# Reading the interface of a minibinder against a bacterial OGFr-domain protein

The target, a bacterial protein containing an opioid growth factor receptor (OGFr) conserved domain: MSDKILEFYRGGRDDEGRTLDEILDWPDSELEAVHDFIQWLFPLPERSGANPCAPVLDVITIEDFHRSEDLQQRLRQSFLRMLHFYGLAFEGGAVRQGPDFAARSSNWLSPGNHNHLRLTRMLRSLRLLGLTAESSALFHALAEIYQNNRTRITPRTFQFWENAAEVI

The starting design, an 85-residue minibinder: GREEIAQRLKDIVAEMRRLGVDVKPLDLEALRPDHPKFVYNMLDDVGRVNPALEADMAKNGATPETRQLARDLNEVFEALQPLYL

In silico complex, binder last:
């Protein structure tokens, strides 16, 4: 049985005919405007109410990500691209604000912003697929951002992020 | 569910407009609960409506009424989280 997520992460096309490399090469404006790619980059076992046709993880696919250095490296590339979109960077095992954070965060650091929900998905998917250090590093950066931006991020959004990262 | 969340947004925007907040009316067809893009349409509207309310509060000062509408918008947004994932 072929798994759509594994095929996609190995160079195949999603349901819209796009490859991972094509999506990672999109400009920021495309990453913002297109809604239906995020479930392919950061898949979950739960079916999305926003994109019900997107494939979901099963146990076998999760195990394949854990066992494959190549799949984990590709997932890390997805992670790094989205960090850049948000004005963040992964350096020395930590997520830090990059030099463009002020400009790039203006796109997502606002009340009711759909990117807050993308971040919830990213945190959970990274952890499930074996990039737990990356998920924790992202959560720590988001916690610092939340502390400094209480008018732009609600406590309930932060709780969703905390639960998604399964903070210890 | 979907019907209640959409009705809350409709009520919030109607009250914003009654109070004179500069915000365009919602496209009611796009917010029907069975719309194939319902969750995306709701998020797009919340993303438009929030900045309009914030701009009004910055220009005219926050009131008990506009502060309550901001809290209500936050509740609508947070109700969309489980539908989105």

The site included two target loops, S48–A50 and P111–N113, the helix carrying H114 and L117, and the stretch from T154 to F160. The binder met these mainly with helix 2, helix 3 and its C-terminus.

All structures and outcomes here were predicted by a model, and none was tested experimentally. Each variant was compared with the parent sequence, the best design up to that point, and its edits were carried forward only if it ranked better. Every edit was made in the binder.

## Around the target's A50 and P111 loops

The first variant combined V39→E and F77→H. V39, on helix 2, had rested against target A50, while F77, on helix 3, had lain across target G112, N113, H116 and L117. The variant ranked far worse. No reliable bound arrangement emerged. Placing polar groups at largely nonpolar contacts may have been costly, though neither edit could be singled out.

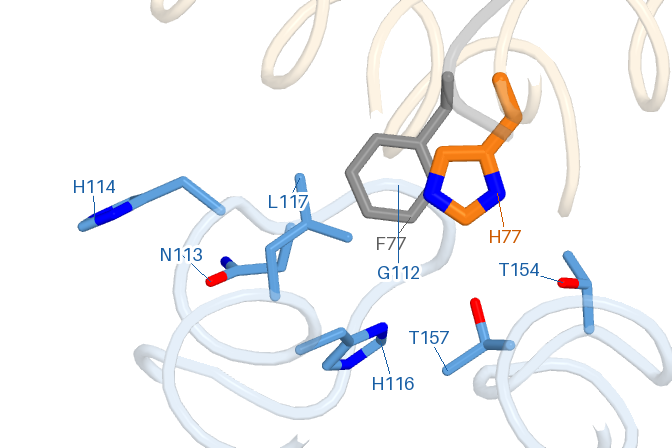
F77→H, with the old side chain in gray, the new one in orange, and target residues including G112, H116 and L117 in blue. These views use one predicted model apiece and draw its polar contacts as dashes; the discussion ignores those that don't recur across predictions.

D44→L and N50→D both fell on helix 2. D44 had only grazed target H35, whereas N50 had leaned on target P111 and hydrogen-bonded to its backbone. Predicted affinity decreased sharply, and the binder could not be placed with confidence. Asparagine can donate a hydrogen bond to a backbone carbonyl and charged aspartate cannot, which offered one explanation, although D44→L may also have contributed.

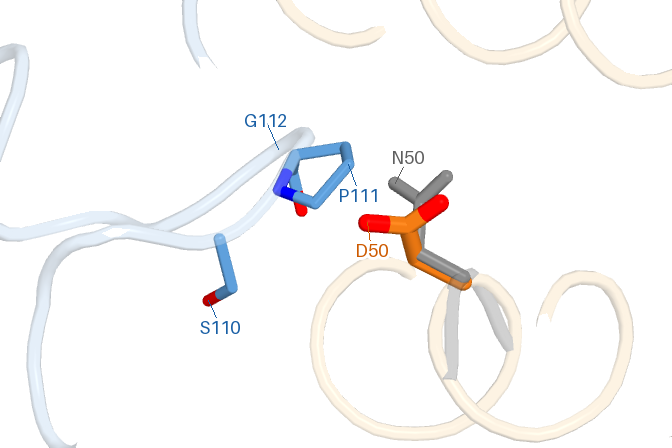
N50→D near target S110, P111 and G112, with the variant superimposed on the earlier design's pose.

## Beside target T154 and H114

N74→D altered a helix 3 residue that sat against target T154. This variant ranked better and became the parent sequence. D74 kept that contact, while binder E78 shifted its packing from target T157 to T154. Aspartate is about the size of asparagine, and its charge may have suited a region flanked by target R152 and R156, although no salt bridge appeared.

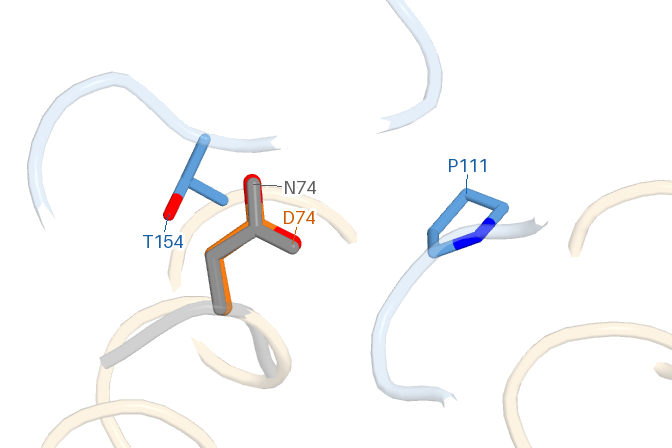
N74→D beside target P111 and T154.

Next came G47→E with E78→D. G47, on helix 2, had scarcely reached target G112. E78 had hydrogen-bonded to target T154 and T157 and lain against T154 and R156. Predicted affinity increased, and both edits joined D74 in the parent sequence.

E47 now contacted target N113 and H114, hydrogen-bonding to both the backbone and side chain of H114, despite the nearby negative charge of target E32. The shorter D78 retained its contacts except the bond to target T157, against which binder Q81 now packed. Filling the space beside a glycine plausibly helped, but the two edits were not tried separately.

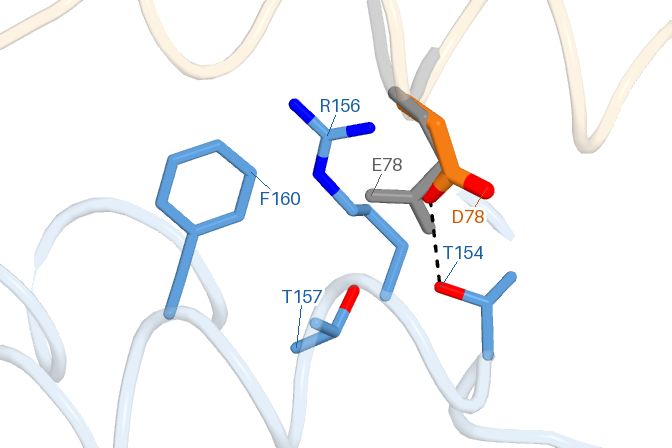
E78→D among target T154, R156, T157 and F160.

## Helix 3 and the C-terminus

L85→F enlarged the binder's last residue, which had touched target T120 and R121 and shared a backbone hydrogen bond with target G49. The ranking hardly moved. F85 kept the backbone bond and met target L117, T120 and F160. Binder Y84 gained backbone bonds but lost contact with target R118, so gains and losses may have cancelled.

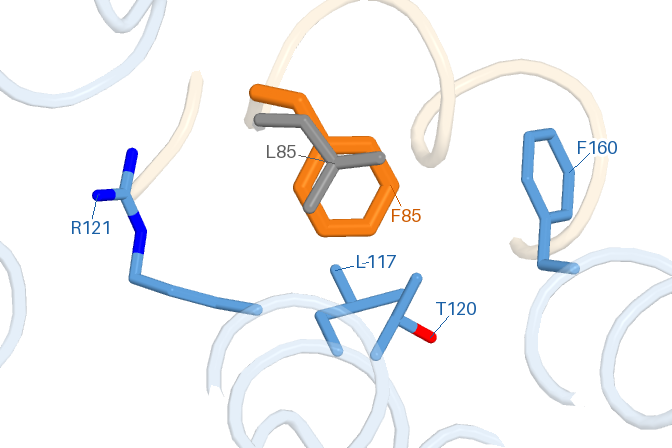
L85→F with target L117, T120, R121 and F160.

F77→I put a branched aliphatic side chain in place of the ring spanning target G112, N113, H116 and L117. A large decrease in predicted affinity followed. I77 reached only G112, and binder D74 and D78 stopped packing against target T154. Hydrophobicity alone was apparently insufficient. Consistent with the earlier histidine variant, this surface seemed to prefer a broad, nonpolar ring.

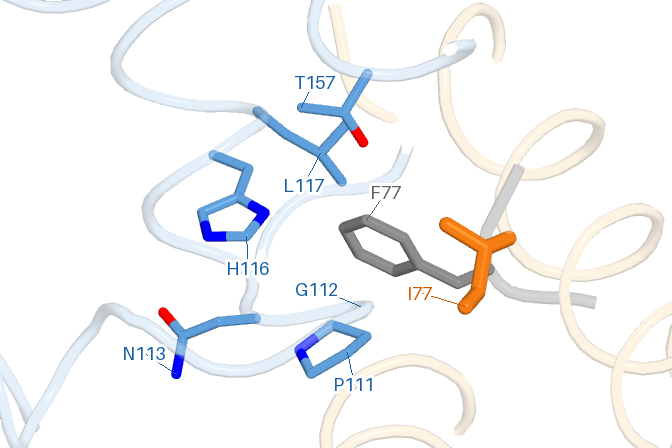
F77→I facing target G112, N113, H116 and L117.

With D74→F, a ring replaced the small acid beside target T154. The variant ranked worse. F74 touched target P111 and R152 as well as T154, and binder E54 gained a salt bridge to R152, but binder N50 lost its bond to the P111 backbone. That bond, or the aspartate's charge, may have been worth more than the added packing.

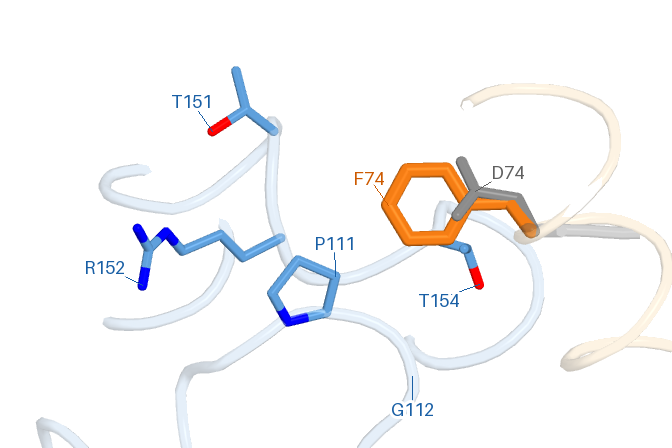
D74→F near target P111, R152 and T154.

T66→D added a charge earlier in helix 3, where threonine had made no lasting contact with the target. Predicted affinity was essentially unchanged. D66 found no steady partner either, presumably because it lay outside the interface.

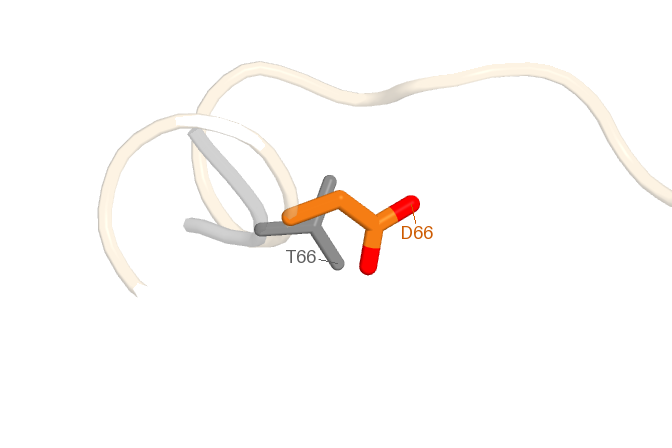
T66→D, with no target residue near enough to be drawn.

Q81→V shortened a side chain that had stretched along target L117, T157 and F160 and hydrogen-bonded to T157. Predicted affinity decreased. Valine still met L117 and F160 but lost T157 entirely, suggesting that glutamine's reach and polar tip suited this mixed surface.

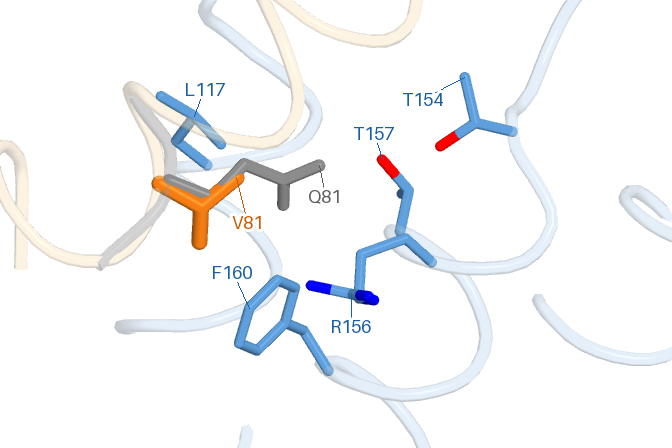
Q81→V beside target L117, T157 and F160.

## The contact face of helix 2

E54→T changed a residue that had rested on target P111. This variant ranked about level with the parent sequence. T54 had no persistent target contact, so the original one probably contributed little.

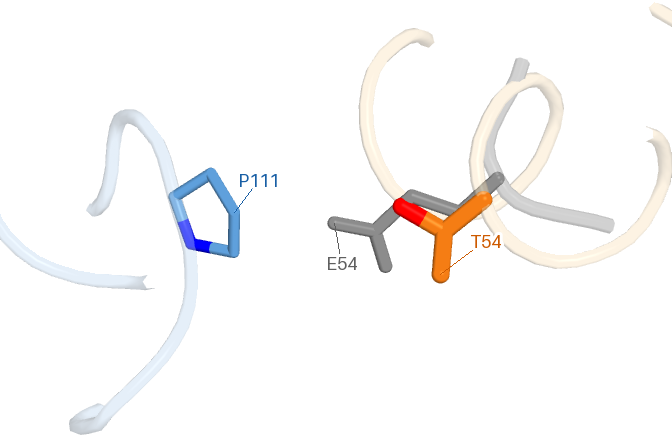
E54→T near target P111.

E47→R reversed the charge of the residue that had contacted target N113 and hydrogen-bonded to target H114, close to target E32. There was no appreciable change in predicted affinity. R47 gave up H114, kept N113, and formed a salt bridge with E32 and hydrogen bonds with target N107. One set of polar interactions seemed to substitute for another.

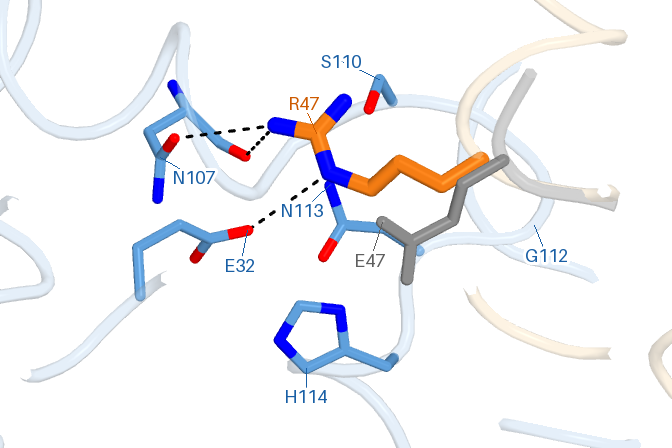
E47→R among target E32, N107, N113 and H114.

L43→N placed an amide where leucine had packed against target L117. It ranked worse. N43 touched target H114 instead, and binder Y40 lost its hydrogen bonds to target H35 and Q39 and its contact with target A50. The likely cost was the missing hydrophobic contact together with the disturbance of this neighbor.

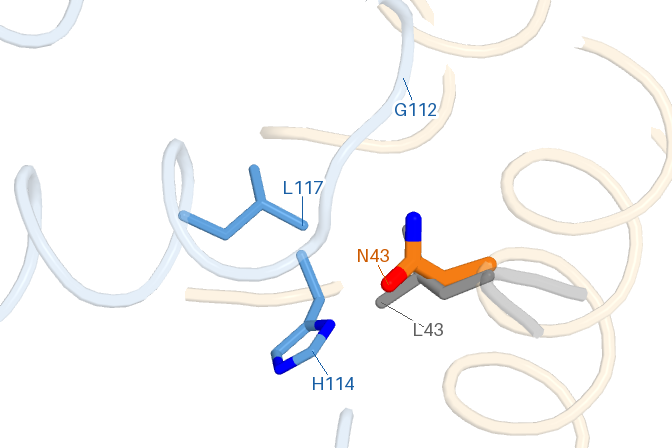
L43→N with target G112, H114 and L117.

## Both helices and the tail, around target L117 and G49

L43→M was paired with P82→I. L43 had contacted target L117, and P82, late in helix 3, had sat against target F160. Predicted affinity decreased. M43 exchanged L117 for target H114, as asparagine had, while I82 only brushed F160. Leucine's shape may therefore have mattered as well as its hydrophobicity, though removing the proline could also explain the result.

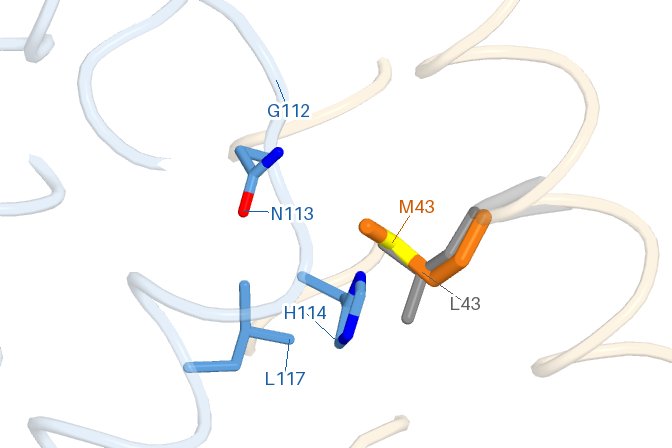
L43→M beside target G112, N113, H114 and L117.

V39→W and Y84→S added one ring and removed another. V39 had touched target A50, while Y84 had packed against target A50, L117 and R118 and bonded through its backbone to target S48. The pair ranked much like the parent sequence. W39 met target G49, and S84 kept the S48 bond and added a backbone bond to A50. Either the tyrosine ring was dispensable or the new contacts offset its loss.

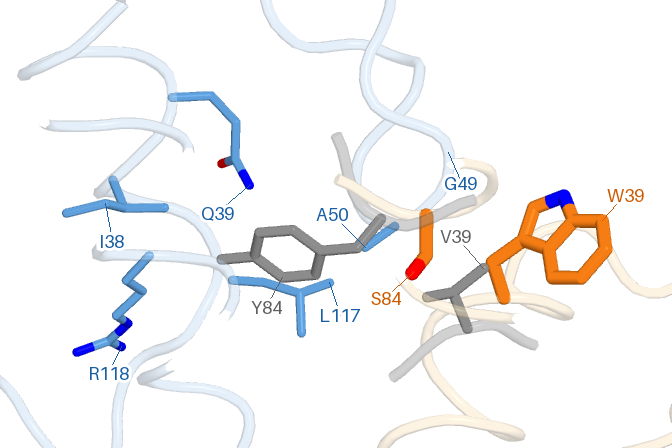
Y84→S and V39→W around target G49, A50, L117 and R118.

L85→D made the terminal side chain acidic, where leucine had lain against target T120 and R121. Predicted affinity stayed about the same. D85 lost that packing but preserved the backbone bond to target G49, and binder Q81 switched from target T157 to T120. Since leucine, phenylalanine and aspartate fared alike, position 85 probably contributed mainly through its backbone.

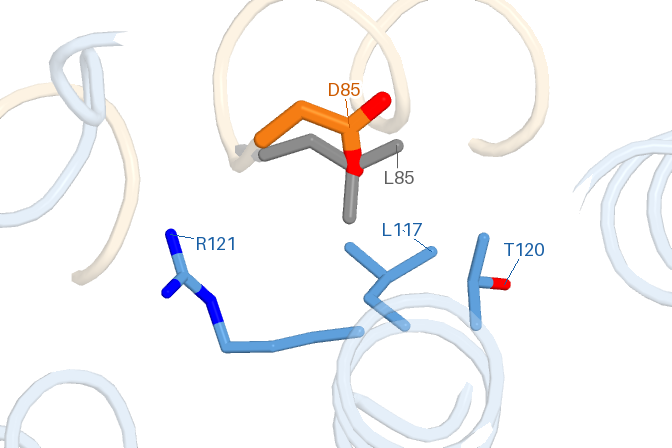
L85→D near target L117, T120 and R121.

Another variant joined E54→I to Q81→W. E54 had touched target P111, and Q81 had contacted target L117, T157 and F160, with a hydrogen bond to T157. The combination ranked far worse. I54 stayed on P111. W81 spread onto target H116 and T120 but made no hydrogen bond, and binder D78, P82 and Y84 each lost packing. As position 54 had tolerated threonine, crowding by tryptophan seemed the likelier cause, though it was not isolated.

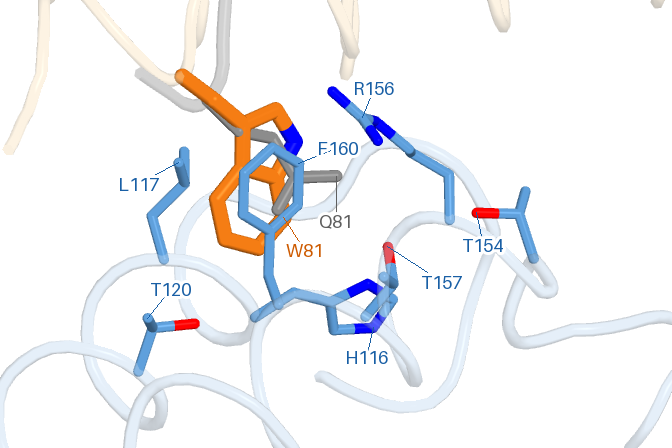
Q81→W among target H116, L117, T120, T157 and F160.

E47→W came with L83→M. E47 had engaged target N113 and H114, and L83 had paired its backbone with target G49 and A50. Predicted affinity decreased. M83 preserved the pairing, but W47 touched only N113, and binder N50 lost its bond to target P111. Unlike arginine, tryptophan supplied no replacement for the H114 hydrogen bonds, which may explain the decrease, although an effect of M83 could not be excluded.

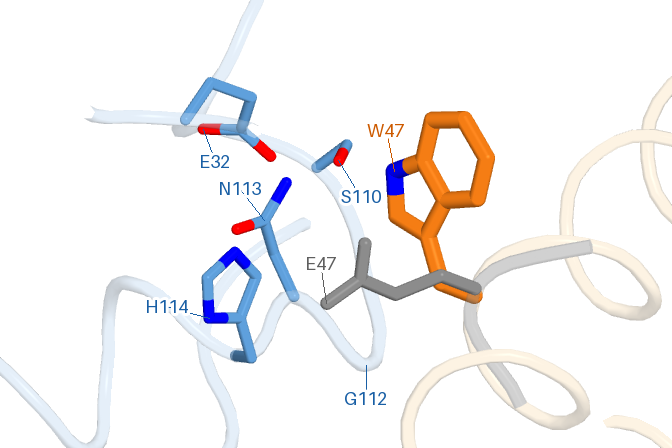
E47→W beside target E32, N113 and H114.

## The interface as a whole

The best design carried N74→D, G47→E and E78→D. It ranked far better than the starting design, and its interface was predicted with confidence.

Its sequence: GREEIAQRLKDIVAEMRRLGVDVKPLDLEALRPDHPKFVYNMLDDVERVNPALEADMAKNGATPETRQLARDLDEVFDALQPLYL

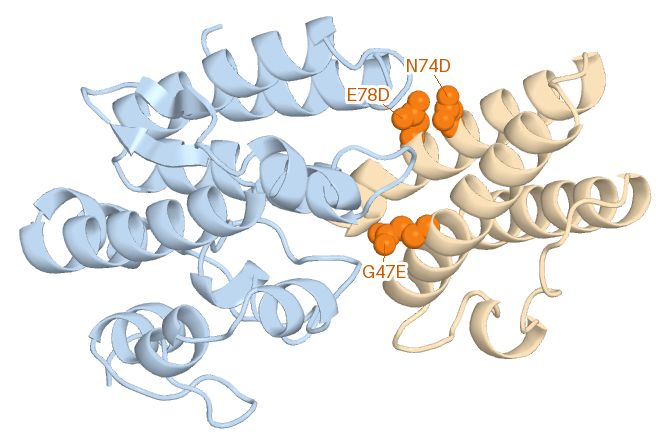
The final complex, with the target in pale blue, the binder in pale orange, and the side chains changed by G47→E, N74→D and E78→D as orange spheres.

The predictions favored a closely fitted center around target L117, with phenylalanine at binder position 77, leucine at 43 and glutamine at 81. Beside target T154 they favored a small acid at binder position 74. Aspartate at 78 was favored together with glutamate at 47, where arginine, also long and polar, served about as well. Bonds to the target backbone seemed worth preserving, from binder N50 to P111, from binder Y40 to H35, and from the main chain of binder residues 83–85 to the S48–A50 loop.

Binder positions 54, 66 and 85 tolerated the single edits tried. The predictions argued against replacing the F77 ring, shortening Q81, making position 43 polar or putting a ring at 74. Less directly, paired edits warned against aspartate at 50 and tryptophan at 47 or 81.